The site on this DUF3800 domain-containing protein from Actinomycetes posed an awkward chemical problem. Much of it was loop, with charged side chains and exposed backbone scattered among a few hydrophobic residues, so a binder had to cover surface without stranding polar groups. Every structure and binding outcome here came from a prediction model, and none was measured.

Target: MAEIYMYADETGNMDLTRTPGASLYFGFGTAVFVGEHGKEIWEGLRLRCDLERRGVNLPRGLHAKDDSHATREEVFDLIGRQVPRLDATFLCKSRAHPSIRERSHWLYKLAWYSHFRELLPLISRSGDTIYVIVATLTTNRRLMDAREALADVCRELAADRDVVLCIWDAQSAWGIQVADYSLWGVQRILEGRQCKWFETHIQPNLASLLTPWGTA

Starting binder: MDEFEHLSNDELYALLVEAEHKYGGHGDSEEIIAKMDPEDRRRYAEIELYLDLRARGLKYEPR

In silico complex, binder last:
């Protein structure tokens, strides 16, 4: 019996219009550590403390979208050495069925469901405990959608897993920050943009990239 | 953008990091960019644009 730690993050907005403010995708990604990974957590803590000691202002914590290239270099260097298993699921919003466009929260639930339905049978066995660790969700509907998606996946599995949803503060959780940085890089590549660290620090650990509706 | 055409992606990223260190280095990118002199800010933005255009196989057209 294993204990599996799946740190999750999301990217993109729920705006299903084709305006310039709408992201091309809604993305969901996980960074996976199996069993004890206290060394990796400690290293993330030390990096953050070292940045603080140098006077670096990170008022929202480590967050790839907001962080300078100099910050990204240090964070990706550490991620690349830790070799987490990375998996990502991206839903191309322009290809969404019309019924989903009328109920954008379905997009959110579908991303969770699609990701975990594909991934749980691959990374786990019957009797495993799976901690899904995600940042504080902004709405009760999102919390309900995430719980329902996980429950649906567990009901469909032939053998039981003990899936535990953990809501943590992203600024205090290195594992969530690993997922954030990794997912940010995948999103840039899917959107045809440059990411210095994709081929060297993300792609080697990216075990799957699921695009159920295709790409833009 | 002729000056960037001969630089590798690694060299272009080094220029971005050098500019950041002049104005704070690590931290929030918007705060660092806001501190930049107008010339450095313009050049920083041009390098970022050039990297994205190169990734898409497009050419930067000056002026």
């Amino acid at each position: 019996m294993a204990e599996i730690y799946m740190y999750a993050d999301e990217t993109g907005n729920m705006d299903l219009t084709r305006t310039p403010g709408a992201s091309l995708y809604f993305g969901f990604g996980t960074a996976v550590f199996v069993g004890e990974h206290g060394k990796e957590i400690w290293e993330g803590l030390r990096l953050r403390c070292d940045l603080e000691r140098r006077g670096v202002n990170l008022p929202r914590g480590l967050h790839a979208k907001d962080d300078s290239h100099a910050t990204r270099e240090e964070v990706f260097d550490l991620i690349g050495r830790q070799v987490p298993r990375l998996d990502a699921t991206f839903l191309c919003k322009s290809r969404a069925h019309p019924s989903i466009r009328e109920r954008s929260h379905w997009l959110y639930k579908l991303a969770w469901y699609s990701h975990f339905r594909e991934l749980l049978p691959l990374i786990s066995r019957s009797g495993d405990t799976i901690y899904v660790i995600v940042a504080t969700l902004t709405t009760n509907r999102r919390l309900m959608d995430a719980r329902e998606a996980l429950a649906d996946v567990c009901r469909e599995l032939a053998a039981d897993r003990d899936v535990v949803l953990c809501i943590w503060d992203a600024q205090s959780a290195w594992g969530i920050q690993v997922a954030d940085y990794s997912l940010w890089g995948v999103q840039r590549i899917l959107e045809g943009r440059q990411c210095k660290w994709f081929e060297t620090h993300i792609q080697p650990n990216l075990a799957s990239l699921l695009t159920p509706w295709g790409t833009a | 953008m002729d000056e960037f055409e001969h630089l590798s992606n690694d060299e272009l990223y080094a220029l971005l990091v050098e500019a950041e260190h002049k104005y704070g280095g690590h931290g929030d990118s918007e705060e660092i960019i806001a501190k930049m002199d107008p010339e450095d800010r313009r050049r920083y933005a041009e390098i970022e644009l050039y990297l994205d255009l190169r990734a898409r196989g497009l050419k930067y057209e000056p002026r």

In this 63-residue minibinder, helix 1 lay against target H69 and A70, the following loop ran past target D66 and S68, and helix 3 met target R188, R193 and Q194. Each design was built on the running best.

## Design 1: A55G

I'd call A55G a loser for predicted binding. Binder A55, in helix 3, had packed against target Q194, whereas glycine only grazed G192, R193 and Q194. Nearby, binder D52 and R56 lost hydrogen bonds to the target backbone. The methyl group probably both filled space and steadied the helix. The starting design remained the running best.

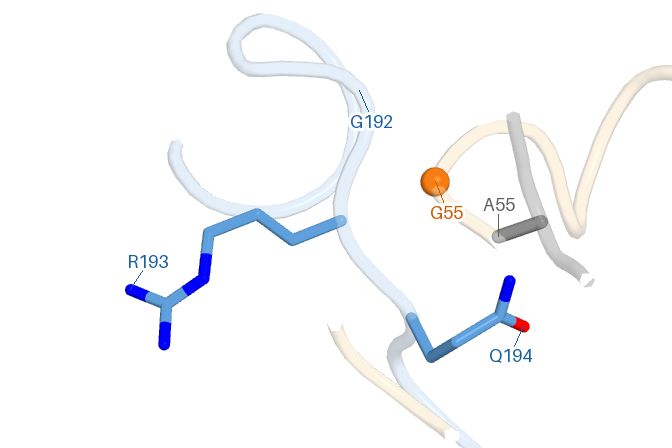
A55G beside target G192, R193 and Q194, with the old side chain gray, the new one orange and target residues blue. Dashes in these pictures mark polar contacts in a single prediction; the text follows the consensus of the predictions, so the two can differ.

## Design 2: Y13L/V17A

Modelling placed Y13L/V17A far below the running best. In helix 1, binder Y13 had rested on target H69, Q194 and K196 and hydrogen-bonded to the K196 backbone, while V17 covered H69 and A70. With both shortened, no reliable pose emerged. Lost packing around H69 seemed a likely cause, though I couldn't divide the blame.

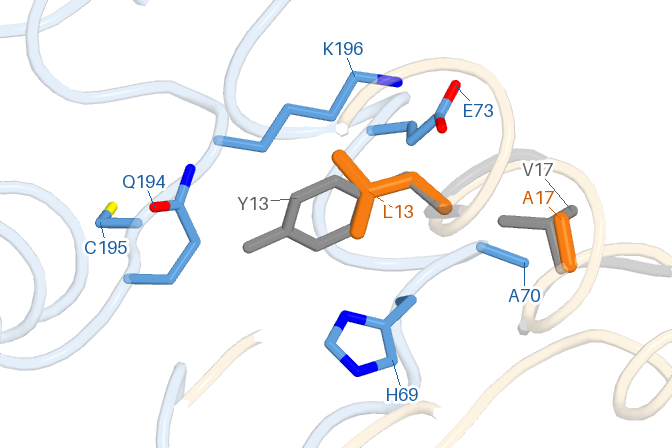
Y13L/V17A laid onto the earlier pose, near target H69, A70, Q194 and K196.

## Design 3: H26Q/D28Y

Given H26Q/D28Y, the model expected improved binding. Both positions lay in the binder's loop. Glutamine kept histidine's contacts with target V56, A70, T71 and E74 but let go of L51. Binder D28 had formed a salt bridge with target R60 while sitting close to the like-charged D66. Tyrosine instead packed against L58, P59, R60 and D66 and hydrogen-bonded to the backbone of R60 and G61. Relieving repulsion while covering more surface plausibly helped, but the mutations came together, and both were carried forward.

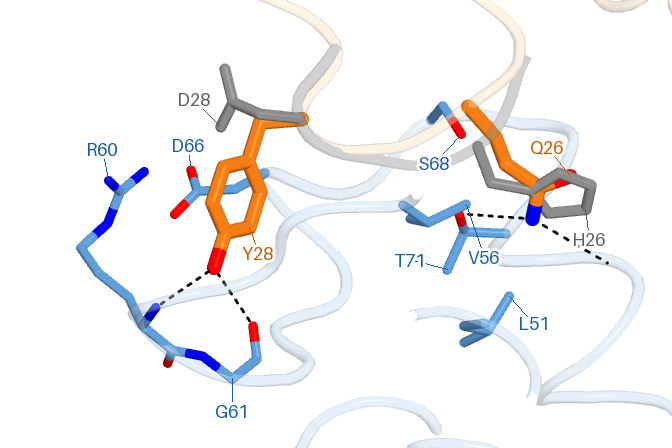
H26Q/D28Y among target L51, V56, R60, G61, D66 and T71.

## Design 4: E31T

For E31T, predicted binding held about steady. Binder E31, in helix 2, had only brushed target R60, and threonine made no consistent contact. There was apparently little to lose, and the mutation was not kept.

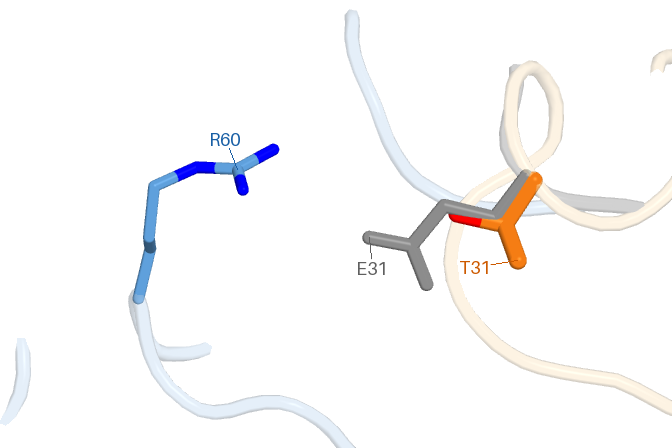
E31T near target R60.

## Design 5: Y28F

Basically, Y28F pushed predicted binding sharply downward. Without the hydroxyl, the binder's ring lost its hydrogen bonds to target R60 and G61 and its packing, only skimming D66. Farther away, binder V17 came off target H69 and A70. I inferred that the hydroxyl anchored the ring and helped position the whole binder. Tyrosine stayed.

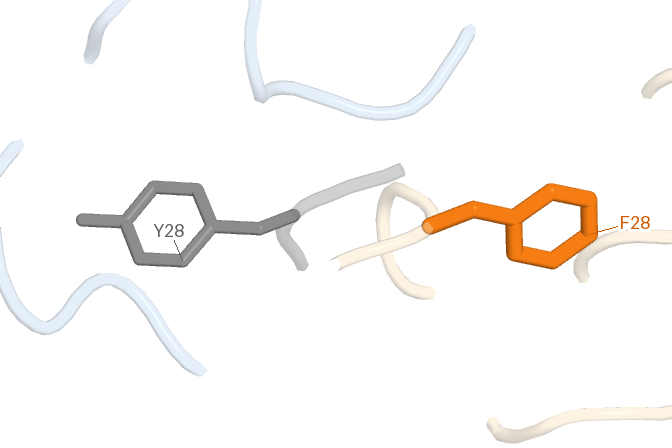
Y28F, with the earlier binder laid onto the new pose.

## Design 6: Y44R/R56M

With Y44R/R56M in place, predicted binding fell steeply. In helix 3, binder Y44 had hydrogen-bonded to target H69, and R56 had packed on G192 and bonded to its backbone. Methionine's side chain could not donate that bond, and a new arginine may have suited this rather basic site poorly. No trustworthy pose remained to tell these possibilities apart.

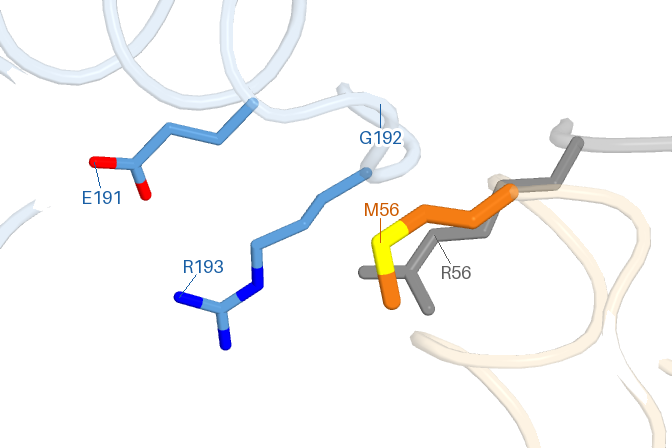
The R56M mutation near target E191, G192 and R193.

## Design 7: Q26I

I'd call Q26I a winner for modelled binding. Binder Q26 had packed on target V56 and A70 and hydrogen-bonded to T71 and E74. Isoleucine gave up those bonds and settled against target L51 and A70, while the backbones of binder G25 and G27 regained bonds to target S68 and T71. This patch seemed to reward hydrophobic packing over polar pairing. The design became the running best.

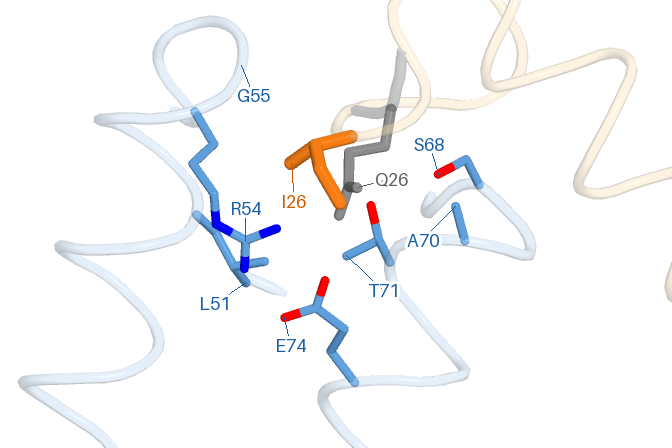
Q26I among target L51, G55, S68, A70, T71 and E74.

## Design 8: I32W

The prediction for I32W put it far below the running best. Binder I32, in helix 2, had made only glancing contact with target S68, and tryptophan left no dependable pose. So slight a contact did not explain the loss, though the bulky indole may have crowded the interface or the binder's own fold.

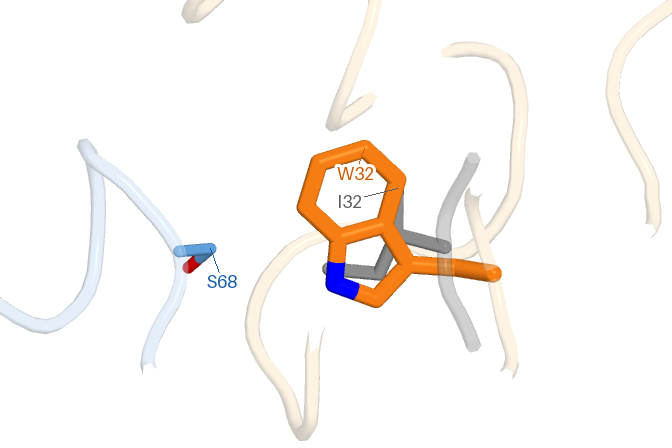
I32W near target S68.

## Design 9: S29N

Given S29N, the model expected greatly diminished binding. At the start of helix 2, binder S29 had bonded to the target D66 backbone through both its main chain and its hydroxyl, and had packed against S68. Asparagine held no stable contact, and the pose shifted. The larger side chain probably did not fit where the two backbones approached. Serine was retained.

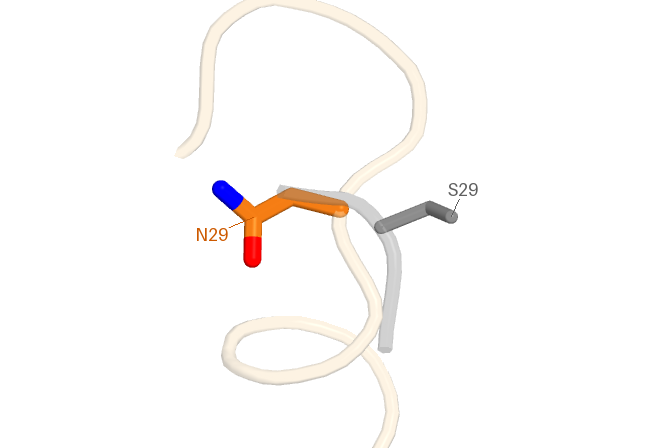
S29N, with the earlier binder laid onto the new pose.

## Design 10: S29A

For S29A, predicted binding improved. Alanine lost serine's hydroxyl bond and its packing on target S68, but preserved the backbone-to-backbone bond with D66. The contacts alone did not account for the gain. Alongside the asparagine result, it suggested that small size mattered more than polarity, perhaps helped by alanine's taste for helices. A29 joined the running best.

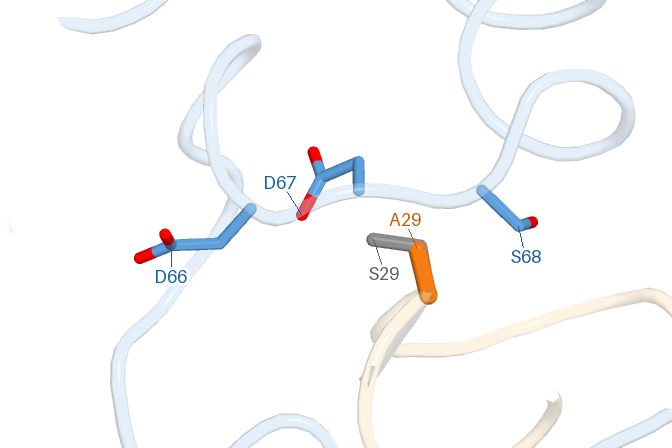
S29A beside target D66, D67 and S68.

## Design 11: V17Y/G27W

Basically, V17Y/G27W drove predicted binding far downward. Binder Y17 kept valine's packing on target H69 and A70 and added hydrogen bonds to E73 and K196. In the loop, however, W27 lay against target N57, without glycine's backbone bonds to S68 and T71, and binder I26 slipped off A70. I suspected the tryptophan, since glycine lets a backbone approach so closely, but neither mutation was tested alone.

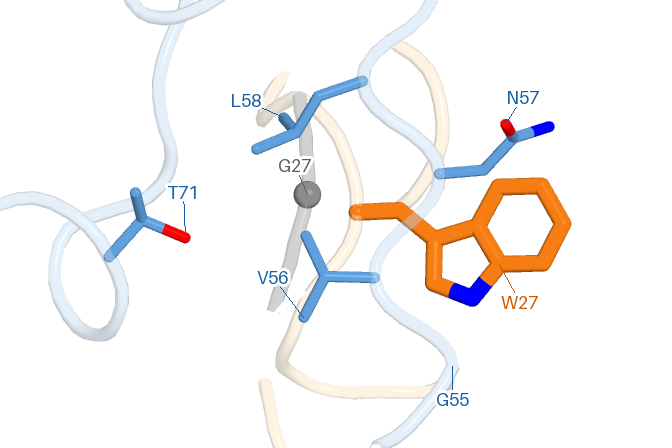
The G27W mutation among target G55, V56, N57, L58 and T71.

## Design 12: Y13F/I26R

With Y13F/I26R in place, modelled binding fell. Binder F13 still packed on target H69 and K196, but exchanged Q194 for E73 and W197 and lost the bond to the K196 backbone. Binder R26 left target L51 and formed a salt bridge with E74, at the price of approaching the positive R54. Either change could have outweighed the new ion pair, and neither was kept.

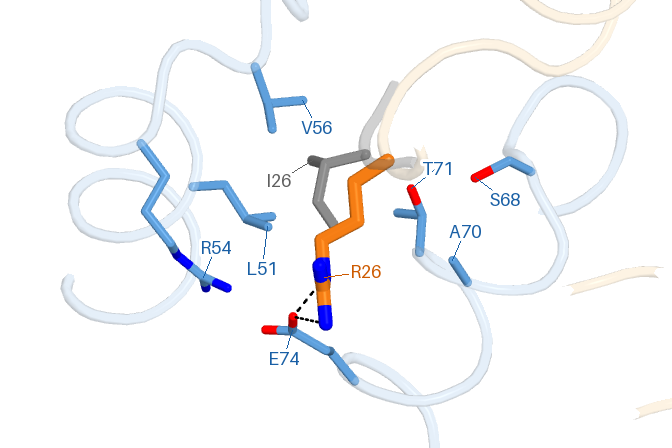
The I26R mutation among target L51, R54, V56, A70 and E74.

## Design 13: Y13R/E48P

I'd call Y13R/E48P a heavy loser for predicted binding. Binder Y13 and E48 had both engaged target H69, one by packing and the other by a hydrogen bond, and the variant had no convincing pose. Arginine would bring positive charge near target K196, while proline could kink helix 3. Either might have been enough.

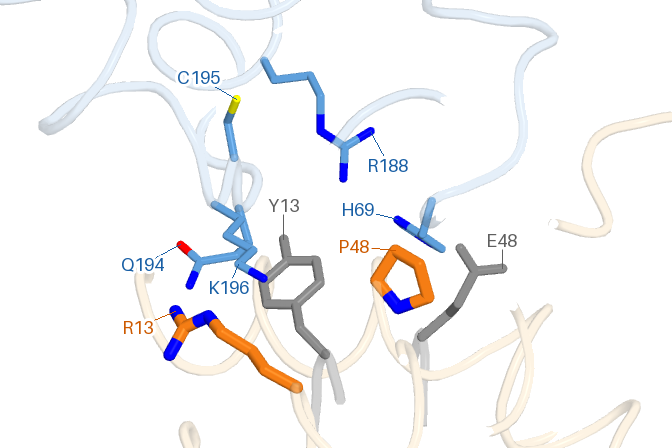
Y13R/E48P laid onto the earlier pose, near target H69, R188, Q194 and K196.

## Design 14: Y28V

Modelling placed Y28V below the running best. Binder Y28 had packed on target L58, R60 and D66 and bonded to the R60 and G61 backbone; valine made only faint contact with N57, P59 and D66. Like phenylalanine, it lacked a hydroxyl to reach that backbone, which probably explained why both did worse than tyrosine.

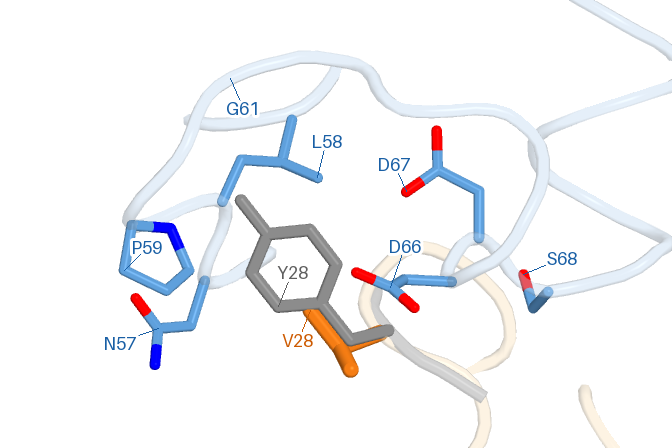
Y28V near target N57, L58, P59, G61 and D66.

## Design 15: I26M

Given I26M, the model expected essentially unaltered binding. Binder I26 had packed on target L51, G55 and A70. Methionine kept L51 and A70 and spread onto V56, T71 and E74, but binder G25 lost its bond to target S68. Either hydrophobic side chain appeared to serve, and isoleucine stayed.

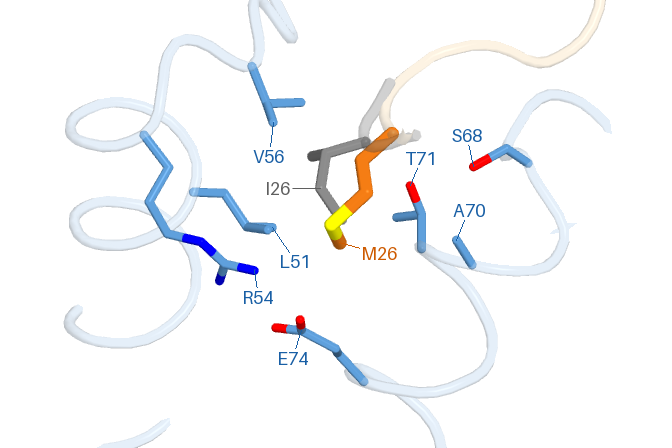
I26M among target L51, V56, A70, T71 and E74.

## What this target wanted

The best design was design 10, carrying H26I/D28Y/S29A. Its predicted binding was far better than the start's, and its interface was modelled with confidence.

Final binder: MDEFEHLSNDELYALLVEAEHKYGGIGYAEEIIAKMDPEDRRRYAEIELYLDLRARGLKYEPR

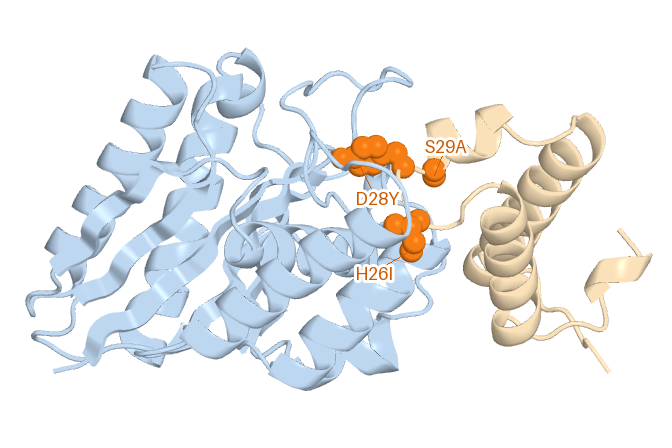
The final complex, with the target pale blue, the binder pale orange and the side chains that differ from the start as orange spheres.

The predictions favored a binder loop fitted closely to the target's backbone. They preferred isoleucine or methionine at 26 against target L51 and A70, tyrosine at 28 with its hydroxyl reaching target R60 and G61, and a small residue, best alanine, at 29 beside target D66. Glycine at 27 looked worth keeping for its backbone bonds to target S68 and T71.

Around that loop, binder Y13, L16, V17, E20 and E48 enclosed target H69, binder D52 paired with target R188 and R193, and binder L51 and A55 covered target Q194. These aromatic, aliphatic and acidic side chains were mostly tested in pairs or not at all, so their individual worth was less certain.

The predictions argued against phenylalanine or valine at binder position 28, extra bulk at 29 or 32, and glycine at 55. More tentatively, they disfavored replacing Y13, putting proline in helix 3, or adding arginine to face this already basic surface.